Scientist: The target is nuclear transport factor 2 from Plagiorchiida: MQQPSLDEIGKQFAMQYYDKLKTARQTIGSFFHEQARMIYEGVEAVGRDAIAMKLMELKCNTLNVFLTSVDTLSVENSLVILVCGQLQCDEDRPLSFCETFTLSMVNGCFLVSNSIFRLNIHHF

The starting minibinder is: QIFEEFYRMLERDLTPEERRELGRELAGMPDFDERMQYLQEALEKKGIEYSPVVLIAIAVYLAEEAQ

Structure prediction before any mutation:
């Protein structure tokens, strides 16, 4: 049985996720399992609703995301996706970031079970 | 391993002919957003609803199979 390309799935997931974050942020929770966990700049949000609220609280009228790399590995029944890129909030300078996602299949739903987001604010 | 349930869902919900037809249509669309919209509409007509990442995986898989 031929496996779908993990690389392509990871890239398309990342593109779809950040597009929704940009264009329809109020619905971003649809990517997350009900019990998902997110660590955003060191602060944890537990559950789909808390995660959606955390992301809605970003003070950003205009969000542009430029993906630099997307790496995907399968681990047991999960995909682990590492995204590196730049995000630009409004007219601010673009900031480098990285974000990991663990996608898992639960009761026929393949969704984000956890995510870790970090700004890469070092001078290199 | 990770795709065992994914394949089971596809075989449960779509015939080989339906999968092949969807794959041909998807492969002919260069824009992935267009592929997602097309696939979602086609599945809705059959009364099938998938989570976002399953839908992405189906779009990737079926288009690759057609090529």
């Amino acid at each position: 049985m031929q496996q779908p390309s993990l690389d392509e799935i990871g890239k398309q997931f990342a593109m779809q996720y950040y597009d929704k974050l940009k264009t329809a942020r109020q619905t971003i929770g649809s990517f997350f399992h009900e019990q998902a966990r997110m660590i955003y700049e060191g602060v944890e949000a537990v559950g789909r609703d808390a995660i959606a609220m955390k992301l809605m609280e970003l003070k950003c009228n205009t969000l542009n995301v430029f993906l630099t790399s997307v790496d995907t590995l399968s681990v047991e029944n999960s995909l682990v996706i590492l995204v590196c890129g730049q995000l630009q909030c409004d007219e601010d300078r673009p900031l480098s970031f990285c974000e990991t996602f663990t996608l898992s299949m639960v009761n026929g739903c393949f969704l984000v079970s956890n995510s870790i987001f970090r700004l890469n604010i070092h001078h290199f | 391993q990770i795709f065992e349930e994914f394949y089971r869902m596809l075989e449960r919900d779509l015939t080989p002919e339906e999968r092949r037809e969807l794959g041909r249509e998807l492969a002919g669309m260069p824009d992935f957003d267009e592929r997602m919209q097309y696939l979602q509409e086609a599945l809705e007509k059959k009364g099938i609803e998938y989570s976002p990442v399953v839908l992405i995986a189906i779009a990737v898989y079926l288009a690759e199979e057609a090529q």

Every structure and binding outcome discussed here is computed rather than measured.

What does the binder mutant Ile2His with Tyr7Arg do?

Colleague: It is predicted to weaken binding. In the starting design, our reference, both positions lie in helix 1: Ile2 rests against target Asn77, Ser78, Leu79 and Phe110, and Tyr7 against target Met1 and Pro4. The mutant has no reliable placement, perhaps because polar replacements suit these partly greasy surfaces poorly.

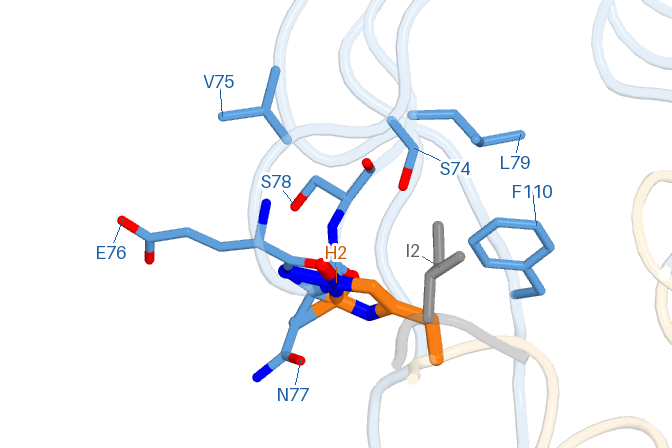
Ile2His near target Asn77, Leu79 and Phe110, with the old side chain gray, the new orange and target residues blue. In every panel, a dashed line is a polar contact in that particular model; some don't hold up in repeat predictions, and the text doesn't count them.

Scientist: And Ile2Val alone?

Colleague: Predicted binding is essentially unchanged, so the reference stays. The shorter valine loses target Leu79 but still reaches Asn77, Ser78 and Phe110, which apparently suffices.

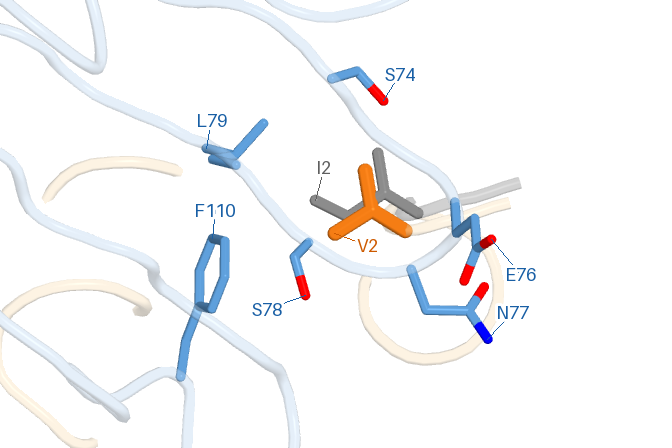
Ile2Val beside target Leu79 and Phe110.

Scientist: What about Ile2Val with Val53Pro, in helix 4?

Colleague: The pair is predicted to leave binding about the same. Proline keeps target Phe13 and Phe110 and trades Leu103 for Phe31 and Leu111, so its surroundings remain hydrophobic. Val2's backbone hydrogen-bonds to target Asn77, while contacts with target Gly108 disappear.

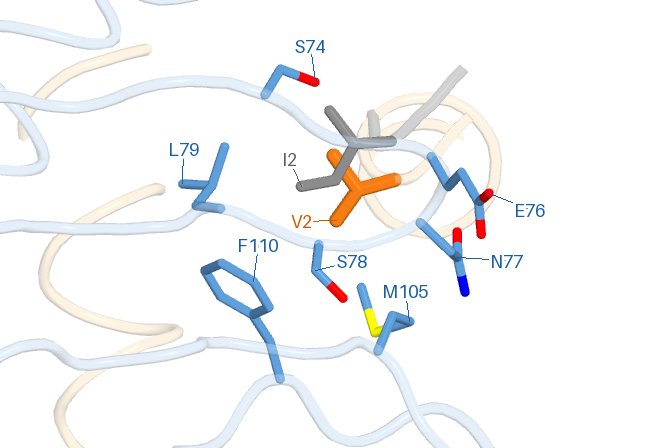
Ile2Val with target Asn77, Met105 and Phe110.

Scientist: How does Ile2Ser with Tyr7Gln fare?

Colleague: Binding is predicted to weaken, and no dependable complex emerges. Both substitutions remove nonpolar surface that lay against the target, a plausible cause.

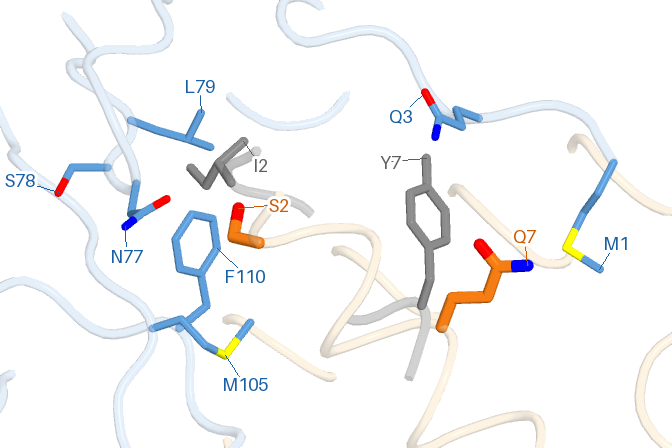
Ile2Ser and Tyr7Gln near target Met1, Asn77 and Phe110.

Scientist: And Ile56Tyr with Glu64Asp, both in helix 4?

Colleague: They are predicted to weaken binding greatly. In the reference, Ile56 sits against target Gln12, Phe13 and Gln16, and Glu64 hydrogen-bonds to the backbone of target Ser5. Tyrosine may crowd its site and aspartate may fall short, but the mutant's placement is too uncertain to tell.

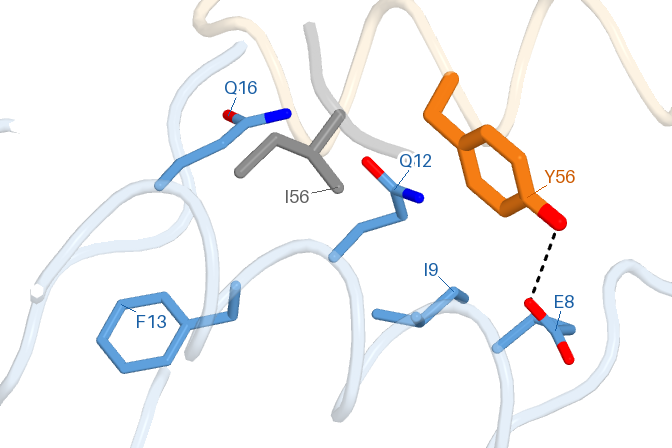
Ile56Tyr beside target Gln12, Phe13 and Gln16.

Scientist: What of Val53Ser with Glu64Lys?

Colleague: Weaker binding is predicted, without a trustworthy arrangement. Serine presumably offers little to target Phe13, Leu103 and Phe110, and lysine cannot accept a hydrogen bond from target Ser5 as glutamate can. Either could be responsible.

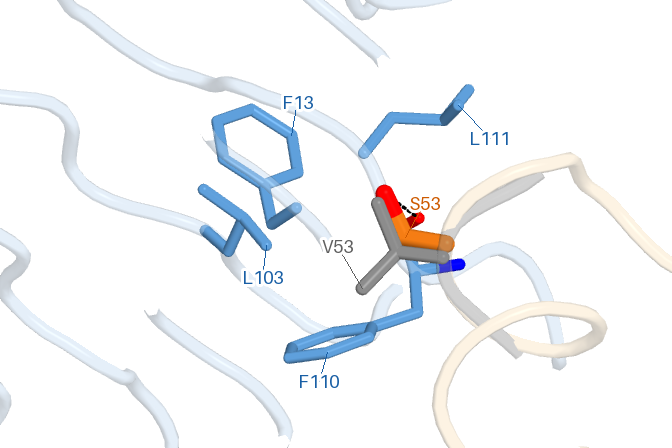
Val53Ser among target Phe13, Leu103 and Phe110.

Scientist: And Val53Ile?

Colleague: It makes no appreciable difference to predicted binding. Isoleucine keeps valine's partners and adds target Phe31 and Leu111, so extra contacts need not bring a benefit. The starting design remains the reference.

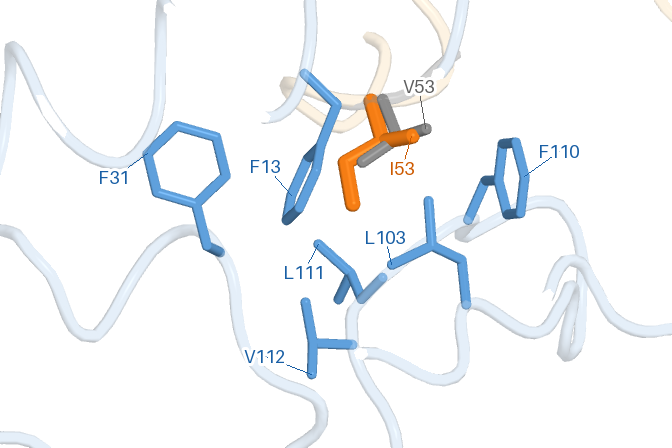
Val53Ile among target Phe13, Phe31 and Leu111.

Scientist: What happens with Ile2Met and Val60Ser?

Colleague: This mutant is predicted to weaken binding sharply. Val60, in helix 4, normally lies against target Glu8 and Ile9. Serine may lose that packing, and flexible methionine may fit less snugly than isoleucine, though no reliable structure confirms either idea.

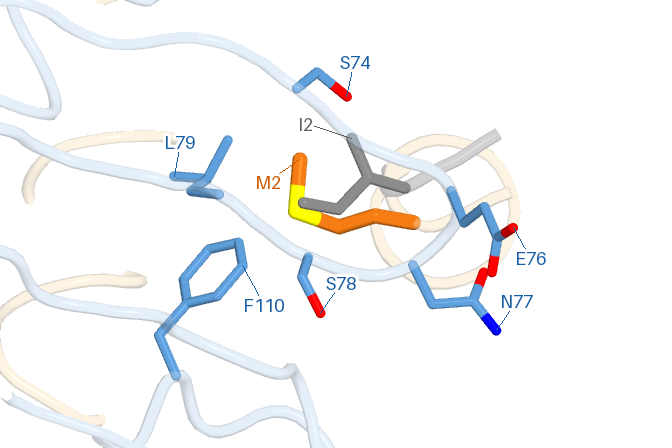
Ile2Met near target Asn77, Leu79 and Phe110.

Scientist: How about Gln1Ser, at the binder's tip, with Tyr7Phe?

Colleague: Together they are predicted to strengthen binding, and this becomes the reference. Position 1 only grazes the target before and after. Without the hydroxyl, Phe7 loses a hydrogen bond to the backbone of target Gln2, keeps Met1 and exchanges Pro4 for Gln3. Binder Phe32 gains target Gln16 and binder Val53 gains target Leu111, while contacts with target Gly108 go. The ring seems sufficient at position 7, but neither substitution can take sole credit.

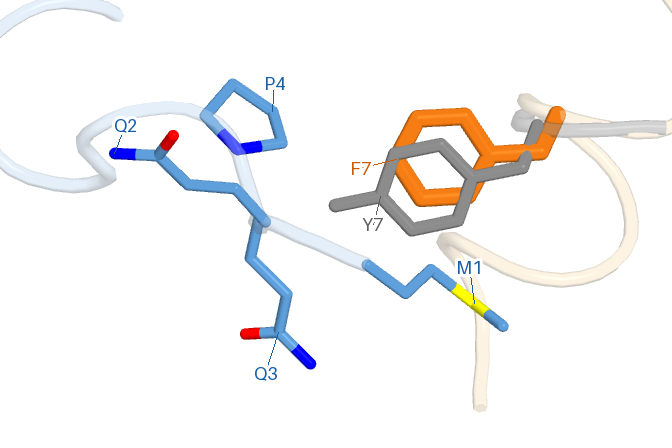
Tyr7Phe beside target Met1, Gln2, Gln3 and Pro4.

Scientist: What do Ile56Pro and Tyr61Lys do?

Colleague: They are predicted to weaken binding severely, leaving the binder's placement unresolved. Proline may distort helix 4 where it meets target Phe13, and lysine removes a ring that rests on target Pro4.

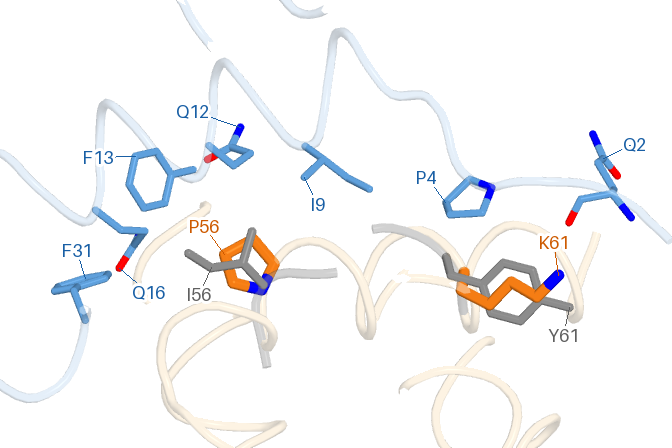
Ile56Pro and Tyr61Lys, laid onto the earlier design's pose, near target Pro4 and Phe13.

Scientist: And Glu65Gln, near the end of helix 4?

Colleague: Predicted binding holds steady, and the reference stays. Either side chain merely brushes target Gln2, so this charge probably matters little.

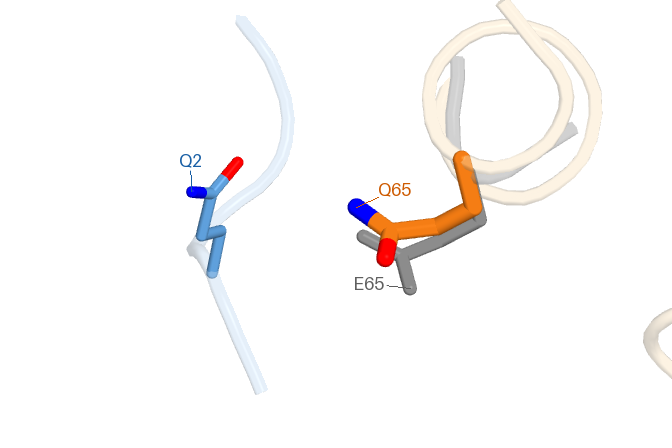
Glu65Gln beside target Gln2.

Scientist: What about Phe7Ser with Val53Trp?

Colleague: Much weaker binding is predicted, with no convincing complex. Serine removes the ring lying against target Met1 and Gln3, while tryptophan may be too large for valine's place among target Phe13, Leu103, Phe110 and Leu111.

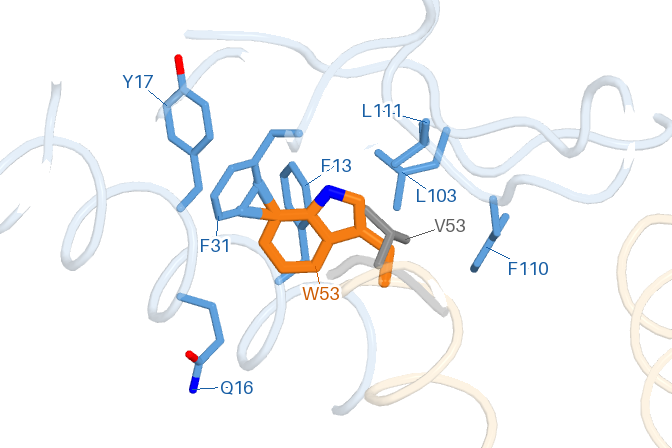
Val53Trp among target Phe13, Leu103 and Phe110.

Scientist: And Ile2Tyr with Val53Leu?

Colleague: That pair is also predicted to weaken binding greatly, and its contacts cannot be trusted. Tyrosine may be too bulky beside target Asn77 and Phe110. Leucine branches differently from the isoleucine tolerated at binder position 53, so shape could matter too.

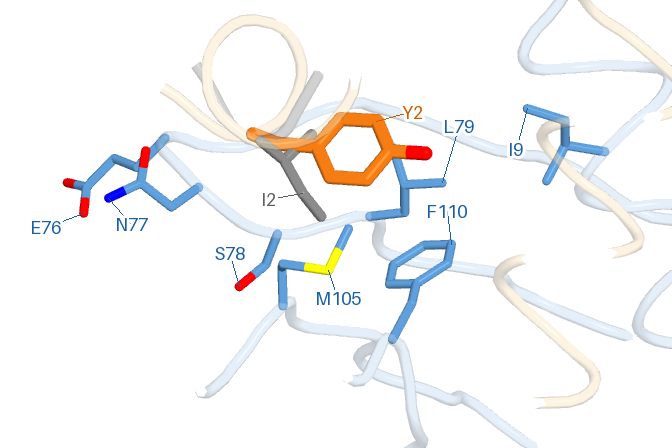
Ile2Tyr near target Asn77 and Phe110.

Scientist: How does Glu5Ala, in helix 1, fare with Glu64Asp?

Colleague: The combination is predicted to weaken binding. Glu5 leans on target Met105, which alanine scarcely reaches, and Asp64 loses the hydrogen bond to the backbone of target Ser5. Binder Phe3 also loses target Ile9. Both replacements may simply be too short.

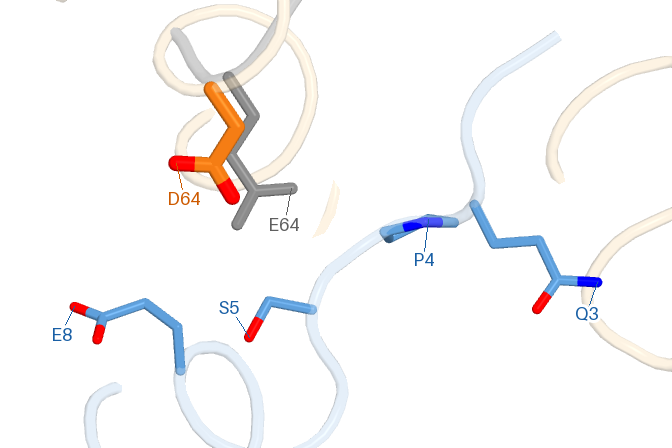
Glu64Asp beside target Pro4 and Ser5.

Scientist: What does Ile2Ser do by itself?

Colleague: It weakens predicted binding. Serine gains a hydrogen bond to target Ser74 and keeps Asn77, but loses Phe110. Although contacts shift elsewhere too, this suggests that a polar bond does not repay the lost hydrophobic packing.

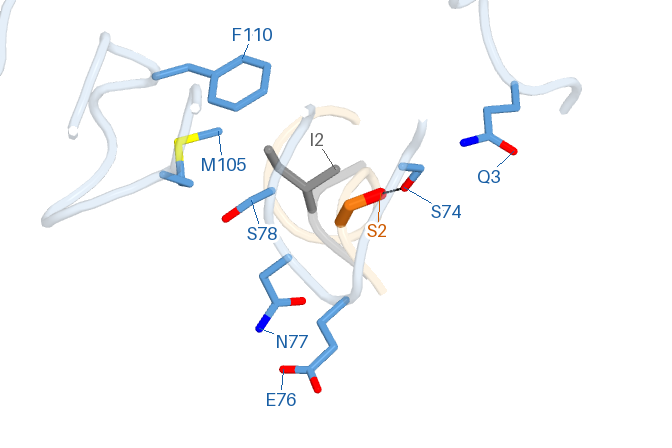
Ile2Ser with target Ser74, Asn77 and Phe110.

Scientist: And Ile56Phe?

Colleague: Binding is predicted to weaken drastically, and the binder has no reliable placement. Phenylalanine is hydrophobic too, so its shape and bulk against target Gln12, Phe13 and Gln16 are the likelier problem. That fits the earlier mutant containing Ile56Tyr.

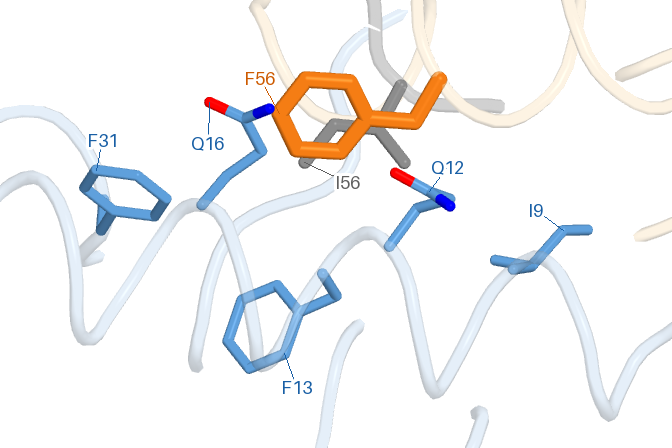
Ile56Phe beside target Gln12, Phe13 and Gln16.

Scientist: What about Tyr61Asp?

Colleague: It is predicted to weaken binding. Aspartate still touches target Pro4, but a small charged group probably complements proline less well than an aromatic face does. Binder Val53 also loses target Leu111.

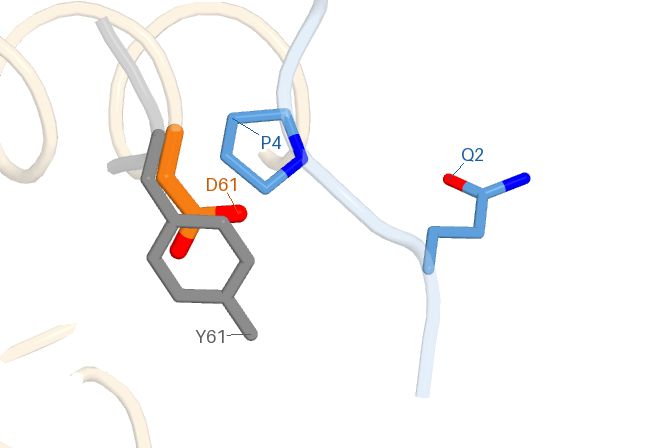
Tyr61Asp near target Gln2 and Pro4.

Scientist: And Ile2Val with Ala27Leu, in helix 2?

Colleague: This mutant is predicted to strengthen binding and becomes the reference. Val2 keeps target Asn77 and Phe110 and adds Ser78. Binder Glu5 and Met9 regain target Gly108, while a few other contacts lapse. Position 27 has no consistent target contact in either form. Since Ile2Val was neutral in the starting design, leucine may help indirectly, perhaps through the binder's fold, but the contacts do not settle it.

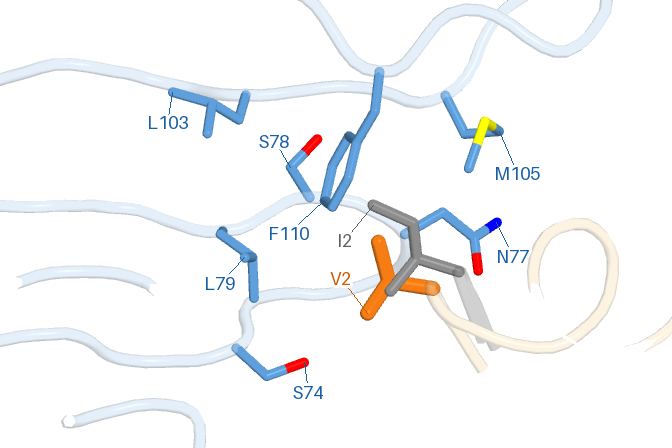
Ile2Val beside target Asn77, Ser78 and Phe110.

Scientist: What does Val54Met, in helix 4, do?

Colleague: It is predicted to strengthen binding greatly, giving a new reference. Methionine keeps target Phe110 and loses Met105, so its own contacts do not explain the gain. However, binder Val2 now reaches target Leu79 and Met105, and binder Phe3 reaches Leu79 too. The flexible side chain may let helix 1 settle more closely.

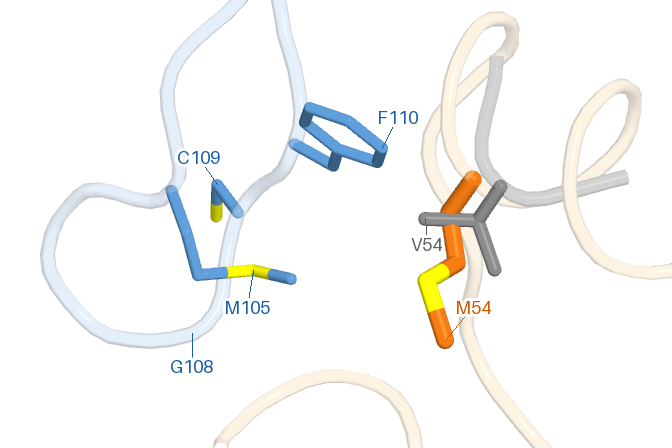
Val54Met beside target Met105 and Phe110.

Scientist: Which design is best overall?

Colleague: That one, with far stronger predicted binding than the start and a confidently modelled interface. It carries Gln1Ser, Ile2Val, Tyr7Phe, Ala27Leu and Val54Met: SVFEEFFRMLERDLTPEERRELGRELLGMPDFDERMQYLQEALEKKGIEYSPVMLIAIAVYLAEEAQ

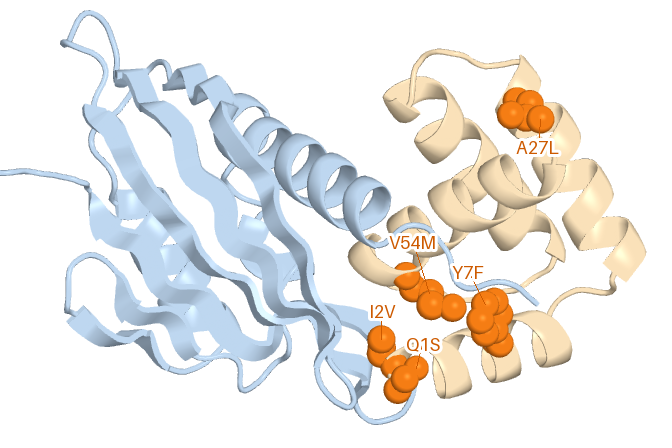
The final complex, with the target pale blue, the binder pale orange and the substituted side chains as orange spheres.

Scientist: What does this target want from a binder?

Colleague: The predictions favor well-fitted hydrophobic side chains on helices 1 and 4. Around target Phe110, that means valine or isoleucine at binder position 2, methionine at 54, and valine, isoleucine or possibly proline at 53. Along the target helix bearing Ile9 and Phe13, they favor keeping binder Ile56 and probably Val60. The target's N-terminal stretch is met by aromatic rings at binder positions 3, 7 and 61, though Phe3 is never varied. Glutamates at binder positions 5 and 64 reach target Met105 and the Ser5 backbone, and binder Ser1 and Leu27 are worth retaining, although their individual effects are unknown.

The predictions argue most directly against serine at 2, phenylalanine at 56 and aspartate at 61. Less certainly, since they come from paired substitutions, they discourage polar replacements at 7, 53 or 60, tryptophan or leucine at 53, proline or tyrosine at 56, and shortening the glutamates at 5 and 64.